# An antibody Fv against bacilliredoxin BrxA, variant by variant

Our starting design was an antibody Fv that sat across the N-terminal helix and several loops of its target, the bacilliredoxin BrxA. The structures and the effects on binding all came from computation, with nothing measured at the bench.

Target sequence: MSMAYEEYMRQLVVPMRRELTGAGFEELTTAEEVENFMEKAEGTTLVVVNSVCGCAAGLARPAATQAVLQNDKTPDNTVTVFAGQDKEATAKMREYFTGQEPSSPSMALLKGKEVVHFIPRHEIEGHDMEEIMKNLTAAFDAHC

Starting design: VH: QVQLQESGPGLVKPSQTLSLTCSFSGFSLDDDDVDIGWIRQPSGKGLEWLAYIFGKNYGNYNPSLKSRLTISKDTSKNQVSLKITSVTAADTAVYFCARIEETVMDYWGQGTLVTVSS VL: DIQMTQSTSSLSASVGDRVTITCRASQRVYVYLAWYQQKPGKAVKLLIYYAKILESGVPSRFSGSGSGTDYTLTISSLQQEDFATYFCQQFATSILTFGQGTKLEIK

Modelled complex:
């Protein structure tokens, strides 16, 4: 791959990253950043596993940002890793998703270091925004 | 080296189930970023996407054909299978499998012709 | 479904010509567009993805442009090996659709 290709991809994904960071998500781009965050994190954390796919653009990112904005009960922390772009950070974060197959896009709600709710790609892709937001906000109501 | 190869029955009678297998090498389906899809092309016509498989064994299907399609994988054999039930002459086509990585079909098989005829 | 339309089904050209093939989406597909080349007896080949990125090994005479709904594939100086059928494909949603194809023939 050329340097021009890598620069194009880096710029291509910037708006996808900003969709989450602009909504208050902390972006974790290295395995060390993930480890440091998880060692210090308290309470509940929503993790969005971001992706370049159209289903992330149309569903996962907007559902996550709107659920956090609109719901009365929300997680204490909101973070994201970008599958396919920040591969080491994504792999490290997935180590905490005990019992879950890798899935992107996906969303995990953690209490401390324990996953308490997981929304895999197949519960995002093929569903509408209302369904996904209900899934997320029910989890927030139950655990946050 | 990434390779995909389709295999199928060649000839299928109407109303039967068409079964196709995609054998691949040079990559693993354990990575969530890598999917396998099926595309068909009737003689002299365009390409029609049928299905792709992702994750543990989840299929995404062309809505117009969804009731007749089943896609599955066997990771230990590096194979993906597609079944099409209740075939008619309209299902006569060359069938391709392709690797889908980061939402693009970057490697295709050579295709296998399936003819539906009595 | 997002319909992809390639209004020209067949195009005649000579070696050395500049050729433009067009593709229109029924809804915005942004960067989520790919171009493929199909020759008889050969595997379909990815040429361009994300509207304008050349796949590795694709000659620099190929280029893609467009955003939103209108997209073009350009071959700047046509070579003998470029006579083929070209398809656009959108992947902005999980329902993947192709244009009807444009066959590029020797004039």
């Amino acid at each position: 791959m050329s340097m021009a290709y890598e620069e194009y991809m880096r710029q291509l994904v910037v708006p996808m990253r900003r969709e989450l960071t602009g909504a208050g998500f902390e972006e974790l781009t290295t395995a060390e950043e993930v480890e440091n965050f998880m060692e210090k994190a308290e309470g509940t954390t929503l993790v969005v596993v971001n992706s370049v796919c159209g289903c992330a653009a149309g569903l996962a990112r907007p559902a996550a940002t709107q659920a956090v904005l609109q719901n009365d009960k929300t997680p204490d922390n909101t973070v994201t890793v970008f599958a396919g772009q920040d591969k080491e950070a994504t792999a490290k974060m997935r180590e905490y998703f005990t019992g879950q197959e890798p899935s992107s896009p996906s969303m995990a709600l953690l209490k401390g270091k324990e996953v308490v709710h997981f929304i895999p790609r197949h519960e995002i892709e093929g569903h509408d925004m209302e369904e996904i937001m209900k899934n997320l906000t029910a989890a927030f109501d139950a655990h946050c | 080296q990434v390779q995909l190869q389709e295999s199928g029955p060649g000839l299928v009678k109407p109303s039967q189930t068409l079964s196709l297998t995609c054998s691949f090498s040079g990559f693993s389906l354990d990575d969530d970023d890598v999917d396998i899809g099926w595309i068909r092309q009737p003689s002299g016509k365009g390409l029609e996407w049928l299905a792709y498989i992702f994750g543990k064994n989840y299929g995404n299907y062309n809505p117009s054909l969804k009731s007749r399609l089943t896609i599955s994988k066997d990771t230990s054999k590096n194979q993906v299978s597609l079944k099409i039930t209740s075939v008619t002459a309209a299902d006569t086509a060359v069938y391709f499998c392709a690797r889908i990585e980061e939402t693009v079909m970057d490697y295709w098989g050579q295709g296998t012709l399936v003819t539906v005829s009595s | 479904d997002i319909q992809m339309t390639q209004s020209t089904s067949s195009l005649s050209a000579s070696v050395g010509d500049r050729v433009t093939i067009t593709c229109r989406a029924s809804q915005r597909v942004y960067v989520y567009l790919a171009w493929y080349q199909q020759k008889p007896g050969k595997a379909v080949k990815l040429l361009i993805y994300y509207a304008k990125i050349l796949e590795s090994g694709v000659p620099s005479r190929f280029s893609g442009s467009g955003s939103g709904t209108d997209y073009t594939l350009t071959i700047s100086s046509l070579q003998q090996e470029d006579f083929a059928t070209y398809f656009c494909q959108q992947f902005a949603t999980s329902i993947l659709t192709f244009g009807q194809g444009t066959k590029l023939e020797i004039k």

Binder residues are labelled HC for heavy chain or LC for light chain, and unlabelled residues belong to the target. Numbering runs sequentially along each chain.

On one side, LC Val31, Tyr49, Tyr50, Lys52 and Ile53 covered the target's helix at Tyr5, Tyr8, Met9 and Leu12. LC Tyr32 and HC Thr103 met the loop at Val52 and Cys53. Elsewhere, HC Asp32 and HC Asp33 hydrogen-bonded to Ser104, while three HC aromatic rings lay against Arg121, His122 and Glu125. Each variant was built on the best design so far, which we'll call the template.

## LC Ser94Asn

Once LC Ser94Asn was in place, the binder was predicted to bind about as before. Both small polar side chains at this CDR-L3 position rested against Glu125, and the template kept its serine.

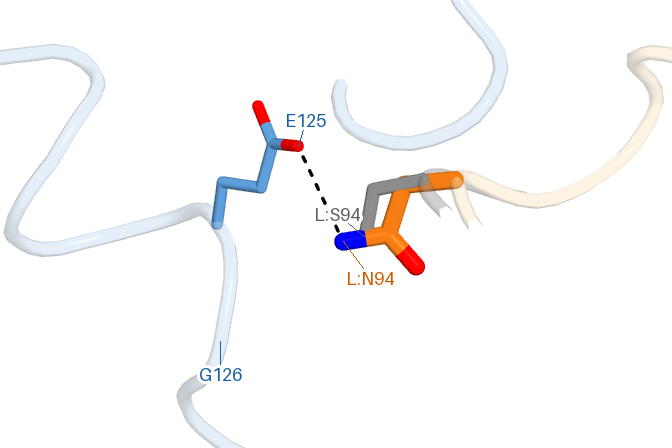
LC Ser94Asn is shown with the old side chain in gray, the new one in orange, and target Glu125 and Gly126 in blue. Dashes in these pictures mark polar contacts in a single prediction; the text counts only contacts that most of the models share.

## HC Asp35Gly

With HC Asp35Gly on the binder, predicted binding went down against the template. This CDR-H1 aspartate had formed a salt bridge with Arg121. The variant could not be placed reliably, but glycine has no charge to offer, so losing that pairing was the likely cost. The aspartate stayed.

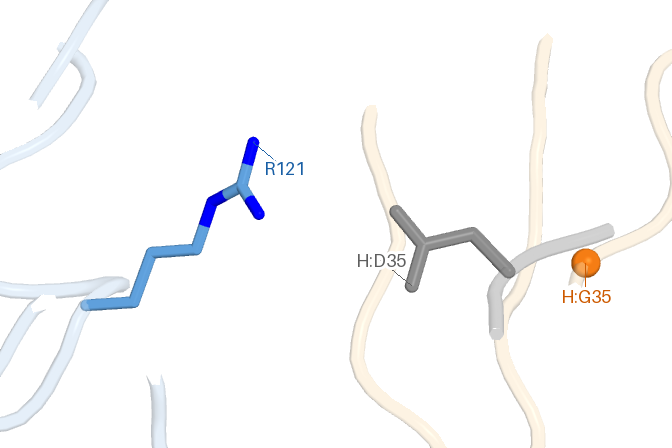
HC Asp35Gly is shown beside target Arg121.

## HC Glu102Ala

As a result of HC Glu102Ala, computed affinity decreased. The CDR-H3 glutamate had only grazed Met9, Val52 and Gly84, and the variant gave no dependable structure, so the contacts did not explain the drop. The template was unchanged.

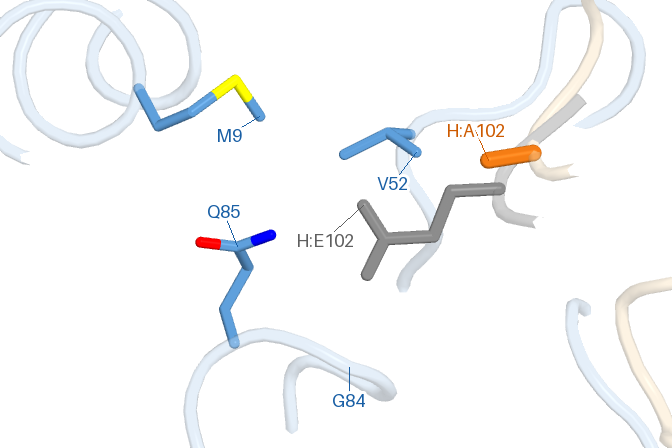
HC Glu102Ala appears with target Met9, Val52, Gly84 and Gln85.

## HC Asp33Gln

It seemed that HC Asp33Gln left predicted affinity far higher. In CDR-H1, glutamine kept the aspartate's hydrogen bond to Ser104 and added packing against Ala83. Being longer and neutral, it may have reached that loop without the cost of burying a charge. This variant became the template.

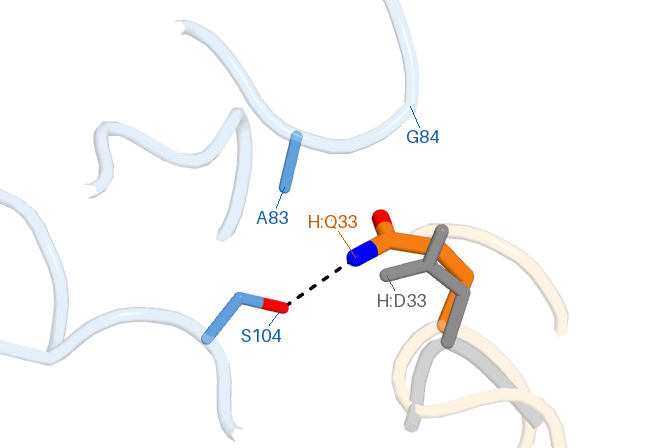
HC Asp33Gln is drawn among target Ala83, Gly84 and Ser104.

## HC Asn60Pro

Against the template, HC Asn60Pro was predicted to be far weaker. The CDR-H2 asparagine had merely brushed Glu125, too little to account for the loss, and the variant's placement was uncertain. Proline, which restricts the backbone and lacks an amide hydrogen, may have distorted the local fold. It was not kept.

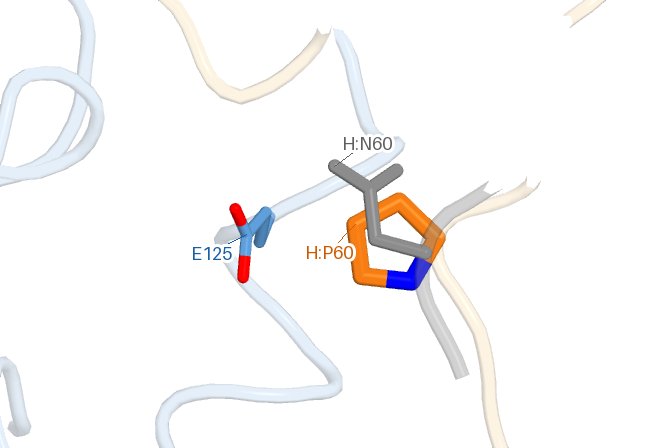
HC Asn60Pro is shown near target Glu125.

## HC Asp32His, HC Phe54Trp, LC Val31Trp and LC Tyr50Trp

Introduced together, these substitutions were a large setback for modelled binding. HC Asp32 had formed a salt bridge with Arg94 and hydrogen bonds with Ser104, while HC Phe54 lay against Arg121 and His122. LC Val31 had touched Leu12, and LC Tyr50 had covered Met9 and Leu12 while its backbone bonded to Tyr8.

No trustworthy arrangement emerged for the variant. Three tryptophans may have crowded occupied surfaces, and histidine removed a paired negative charge, but we cannot separate those effects. The template stood.

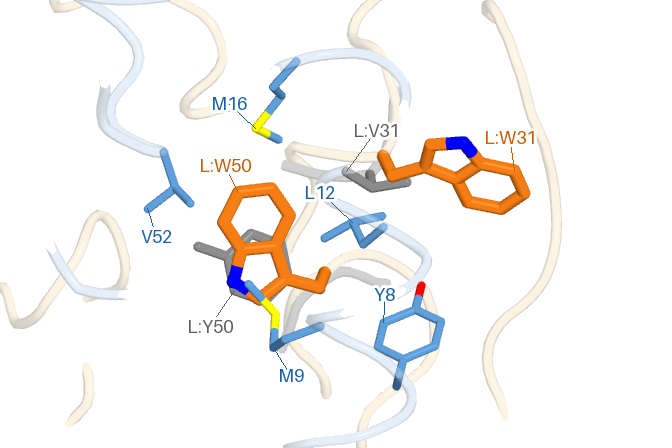
LC Tyr50Trp and LC Val31Trp appear with target Tyr8, Met9, Leu12, Met16 and Val52.

## LC Ile53Gly

Once LC Ile53Gly was made, the binder was predicted to bind far more tightly. The CDR-L2 isoleucine had rested on Tyr5 and Tyr8, whereas glycine scarcely reached Tyr8. The gains came elsewhere: LC Tyr49 packed against Tyr8, LC Tyr32 hydrogen-bonded to the Cys53 backbone, and HC Glu102 met Val52, although HC Tyr58 lost a hydrogen bond to His122.

Removing the branched side chain perhaps let the surrounding surface settle more snugly. This became the new template.

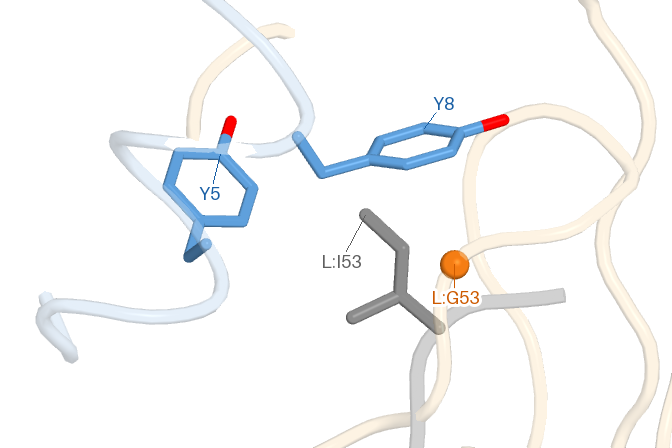
LC Ile53Gly is shown beside target Tyr5 and Tyr8.

## HC Gln33Glu, HC Phe54Tyr, LC Tyr32Ser and LC Lys52Ser

With this set on the binder, predicted binding fell far below the template's. HC Glu33 still bonded to Ser104, HC Tyr54 still covered Arg121 and His122, and LC Ser52 traded packing against Tyr8 for a hydrogen bond.

The conspicuous loss was in CDR-L1. LC Tyr32 had bonded to the backbone of Val52 and Cys53 and packed against both, plus Gly54 and Ala57. Serine held none of this, and LC Val31 also lost Leu12. The missing ring was a plausible cause, though not isolated here, and the set was dropped.

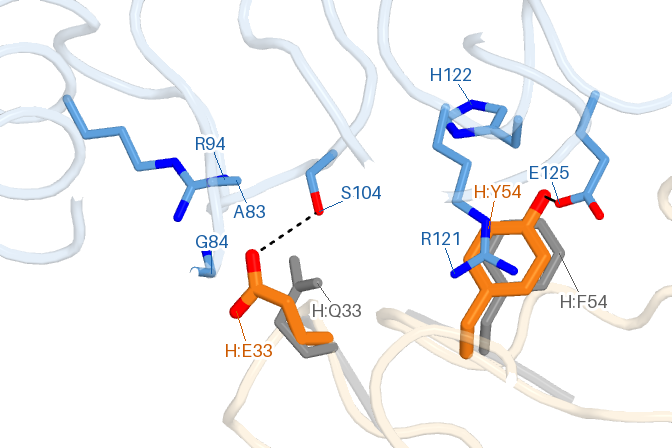
HC Gln33Glu and HC Phe54Tyr are drawn with target residues including Ala83, Gly84, Ser104, Arg121 and His122.

## HC Gln33Glu, HC Lys56Pro, LC Tyr32Ser and LC Lys52Ser

As a result of these substitutions, computed affinity decreased sharply. LC Ser32 again failed to engage the Cys53 loop, and in CDR-H2, HC Pro56 gave up the lysine's packing against target Glu101. Hydrogen bonds from HC Glu33 to Ser104, LC Ser52 to Tyr8 and HC Tyr58 to His122 apparently could not compensate. Nothing was carried forward.

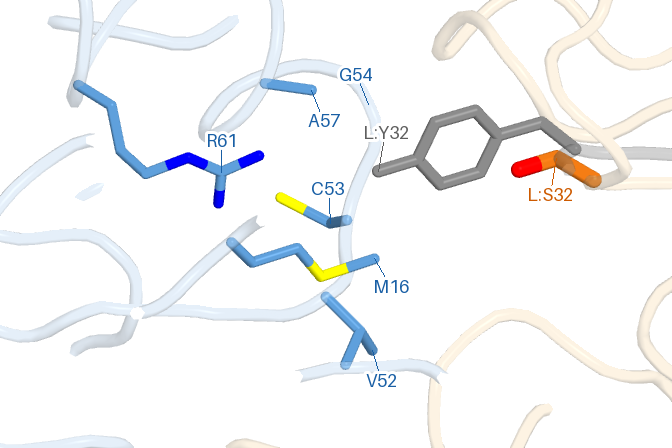
LC Tyr32Ser is shown with target residues including Val52, Cys53, Gly54 and Ala57.

## HC Phe54Tyr, HC Glu101Tyr, HC Glu102Gln and LC Tyr30Asp

This combination, it seemed, left predicted affinity higher. In CDR-H3, HC Tyr101 kept the glutamate's contact with Met1 and added Tyr5. HC Gln102 retained a hydrogen bond to Tyr5, packed against that ring in place of Val52, and bonded to the Gly84 backbone. HC Tyr54 kept the phenylalanine's partners, and LC position 30 had no lasting contact before or after.

Two hydrogen bonds were lost, from HC Asp32 to the Ser104 backbone and from HC Asn60 to Glu125. Neutral side chains may have suited the greasy Met1 and Tyr5 patch better than two acids, but no single substitution could take the credit. All four entered the template.

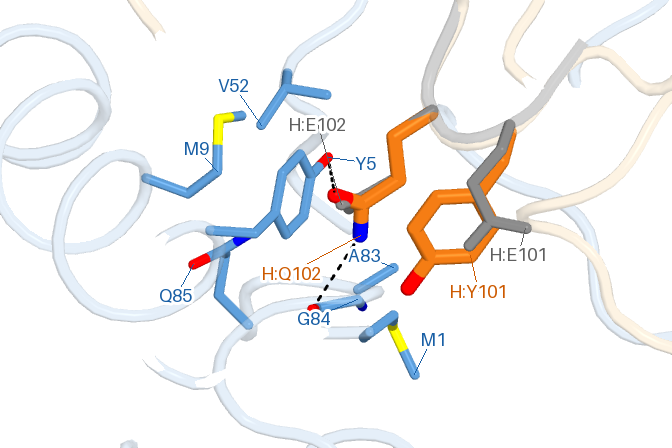
HC Glu102Gln and HC Glu101Tyr appear with target residues including Met1, Tyr5, Val52 and Gly84.

## HC Asp35Asn, HC Tyr54Trp, HC Tyr58Ala and LC Tyr32Thr

Compared with the template, this variant was modelled as far weaker. HC Asn35 reduced the Arg121 salt bridge to a glancing contact, HC Ala58 let go of His122, and LC Thr32 lost the Cys53 loop. HC Trp54 kept its packing and added a hydrogen bond to Glu125, and HC Asn60 and HC Gln102 also gained contacts. The lost charge pair and loop contacts probably outweighed these gains, and the variant was set aside.

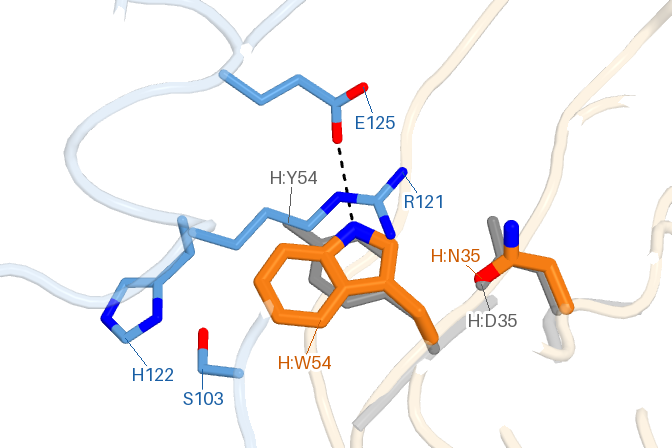
HC Tyr54Trp and HC Asp35Asn are drawn with target Ser103, Arg121, His122 and Glu125.

## LC Ile95Arg

Introduced into this binder, LC Ile95Arg was a roughly neutral change for predicted binding. Neither residue at this CDR-L3 position consistently touched the target, which may explain why such different chemistry mattered so little. Isoleucine remained.

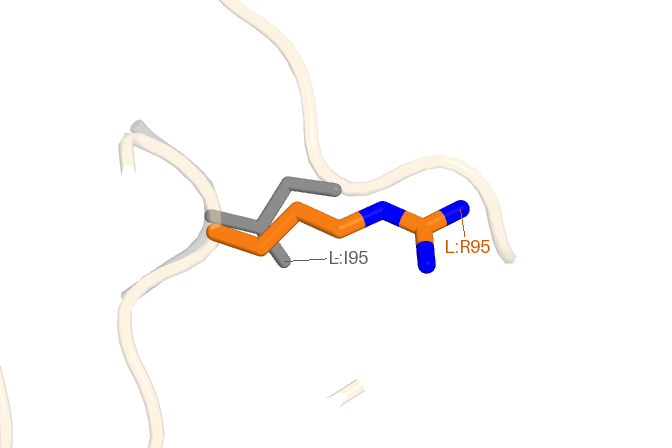
LC Ile95Arg is shown with no target residue near enough to draw.

## HC Asp30Asn, HC Gln33Glu, LC Tyr32Ser and LC Thr93Asn

Once these substitutions were made, the binder was expected to bind more loosely. LC Ser32 again lost the Cys53 loop, and HC Glu33 exchanged the Ser104 hydrogen bond for one to the Gly84 backbone. HC position 30 stayed disengaged, LC Asn93 just skimmed Gly54, and LC Ser94 gained a hydrogen bond to Glu125.

Because HC Gln33Glu and LC Tyr32Ser always travelled together, their separate costs remained unknown. The template did not change.

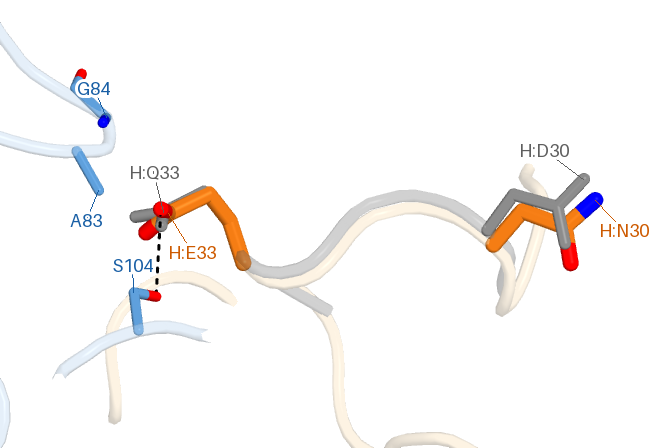
HC Gln33Glu and HC Asp30Asn appear with target Ala83, Gly84 and Ser104.

## HC Tyr58Ser

With HC Tyr58Ser on the binder, predicted binding was about flat against the template. Packing between this CDR-H2 position and His122 dwindled, while HC Asn60 regained its hydrogen bond to Glu125. Perhaps the two offset each other, or the ring contributed little. Tyrosine was retained.

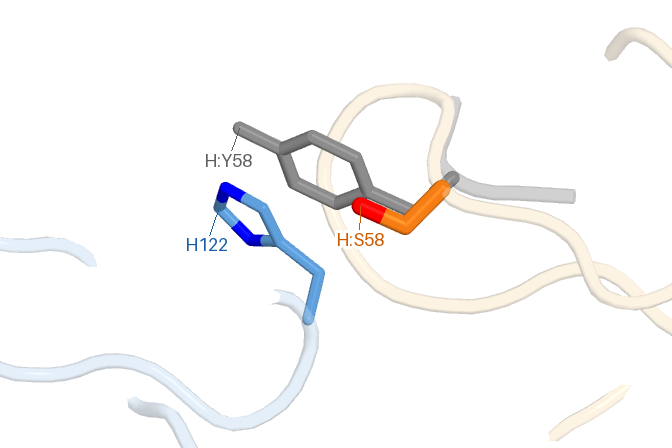
HC Tyr58Ser is shown beside target His122.

## The final design and what BrxA wanted

The best design carried HC Asp33Gln, HC Phe54Tyr, HC Glu101Tyr, HC Glu102Gln, LC Tyr30Asp and LC Ile53Gly. It was predicted to bind far better than the start, with a confidently modelled interface.

Final sequence: VH: QVQLQESGPGLVKPSQTLSLTCSFSGFSLDDDQVDIGWIRQPSGKGLEWLAYIYGKNYGNYNPSLKSRLTISKDTSKNQVSLKITSVTAADTAVYFCARIYQTVMDYWGQGTLVTVSS VL: DIQMTQSTSSLSASVGDRVTITCRASQRVDVYLAWYQQKPGKAVKLLIYYAKGLESGVPSRFSGSGSGTDYTLTISSLQQEDFATYFCQQFATSILTFGQGTKLEIK

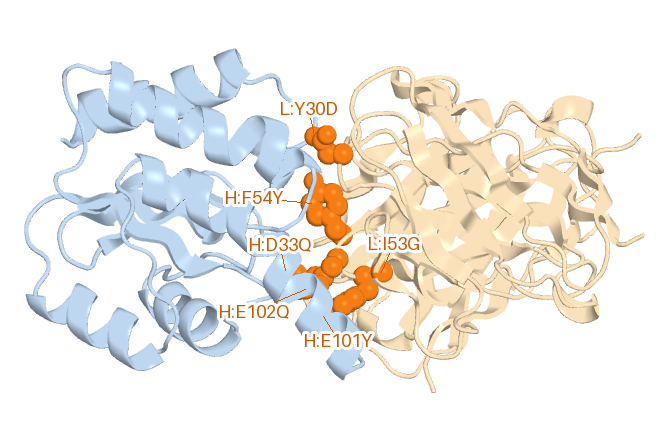
The whole final complex is shown with the target in pale blue, the binder in pale orange, and side chains that differ from the start as orange spheres.

So what did the predictions favor? They favored acids with arginine partners: HC Asp35 facing Arg121 and, on less direct evidence, HC Asp32 facing Arg94. They preferred neutral glutamine at HC 33, between Gly84 and Ser104, and, as part of a group, tyrosine and glutamine at HC 101 and 102 beside Tyr5. Aromatic rings carried much of the rest, with LC Tyr32 on the Cys53 loop, LC Tyr49 and LC Tyr50 on the N-terminal helix, HC Tyr52 on Glu125, and HC Tyr54 on Arg121 and His122. At LC 53, glycine did much better than isoleucine.

The predictions argued against proline at HC 60, glycine at HC 35 and alanine at HC 102. From combined substitutions only, they also discouraged loading the interface with tryptophans and replacing LC Tyr32 with a small side chain.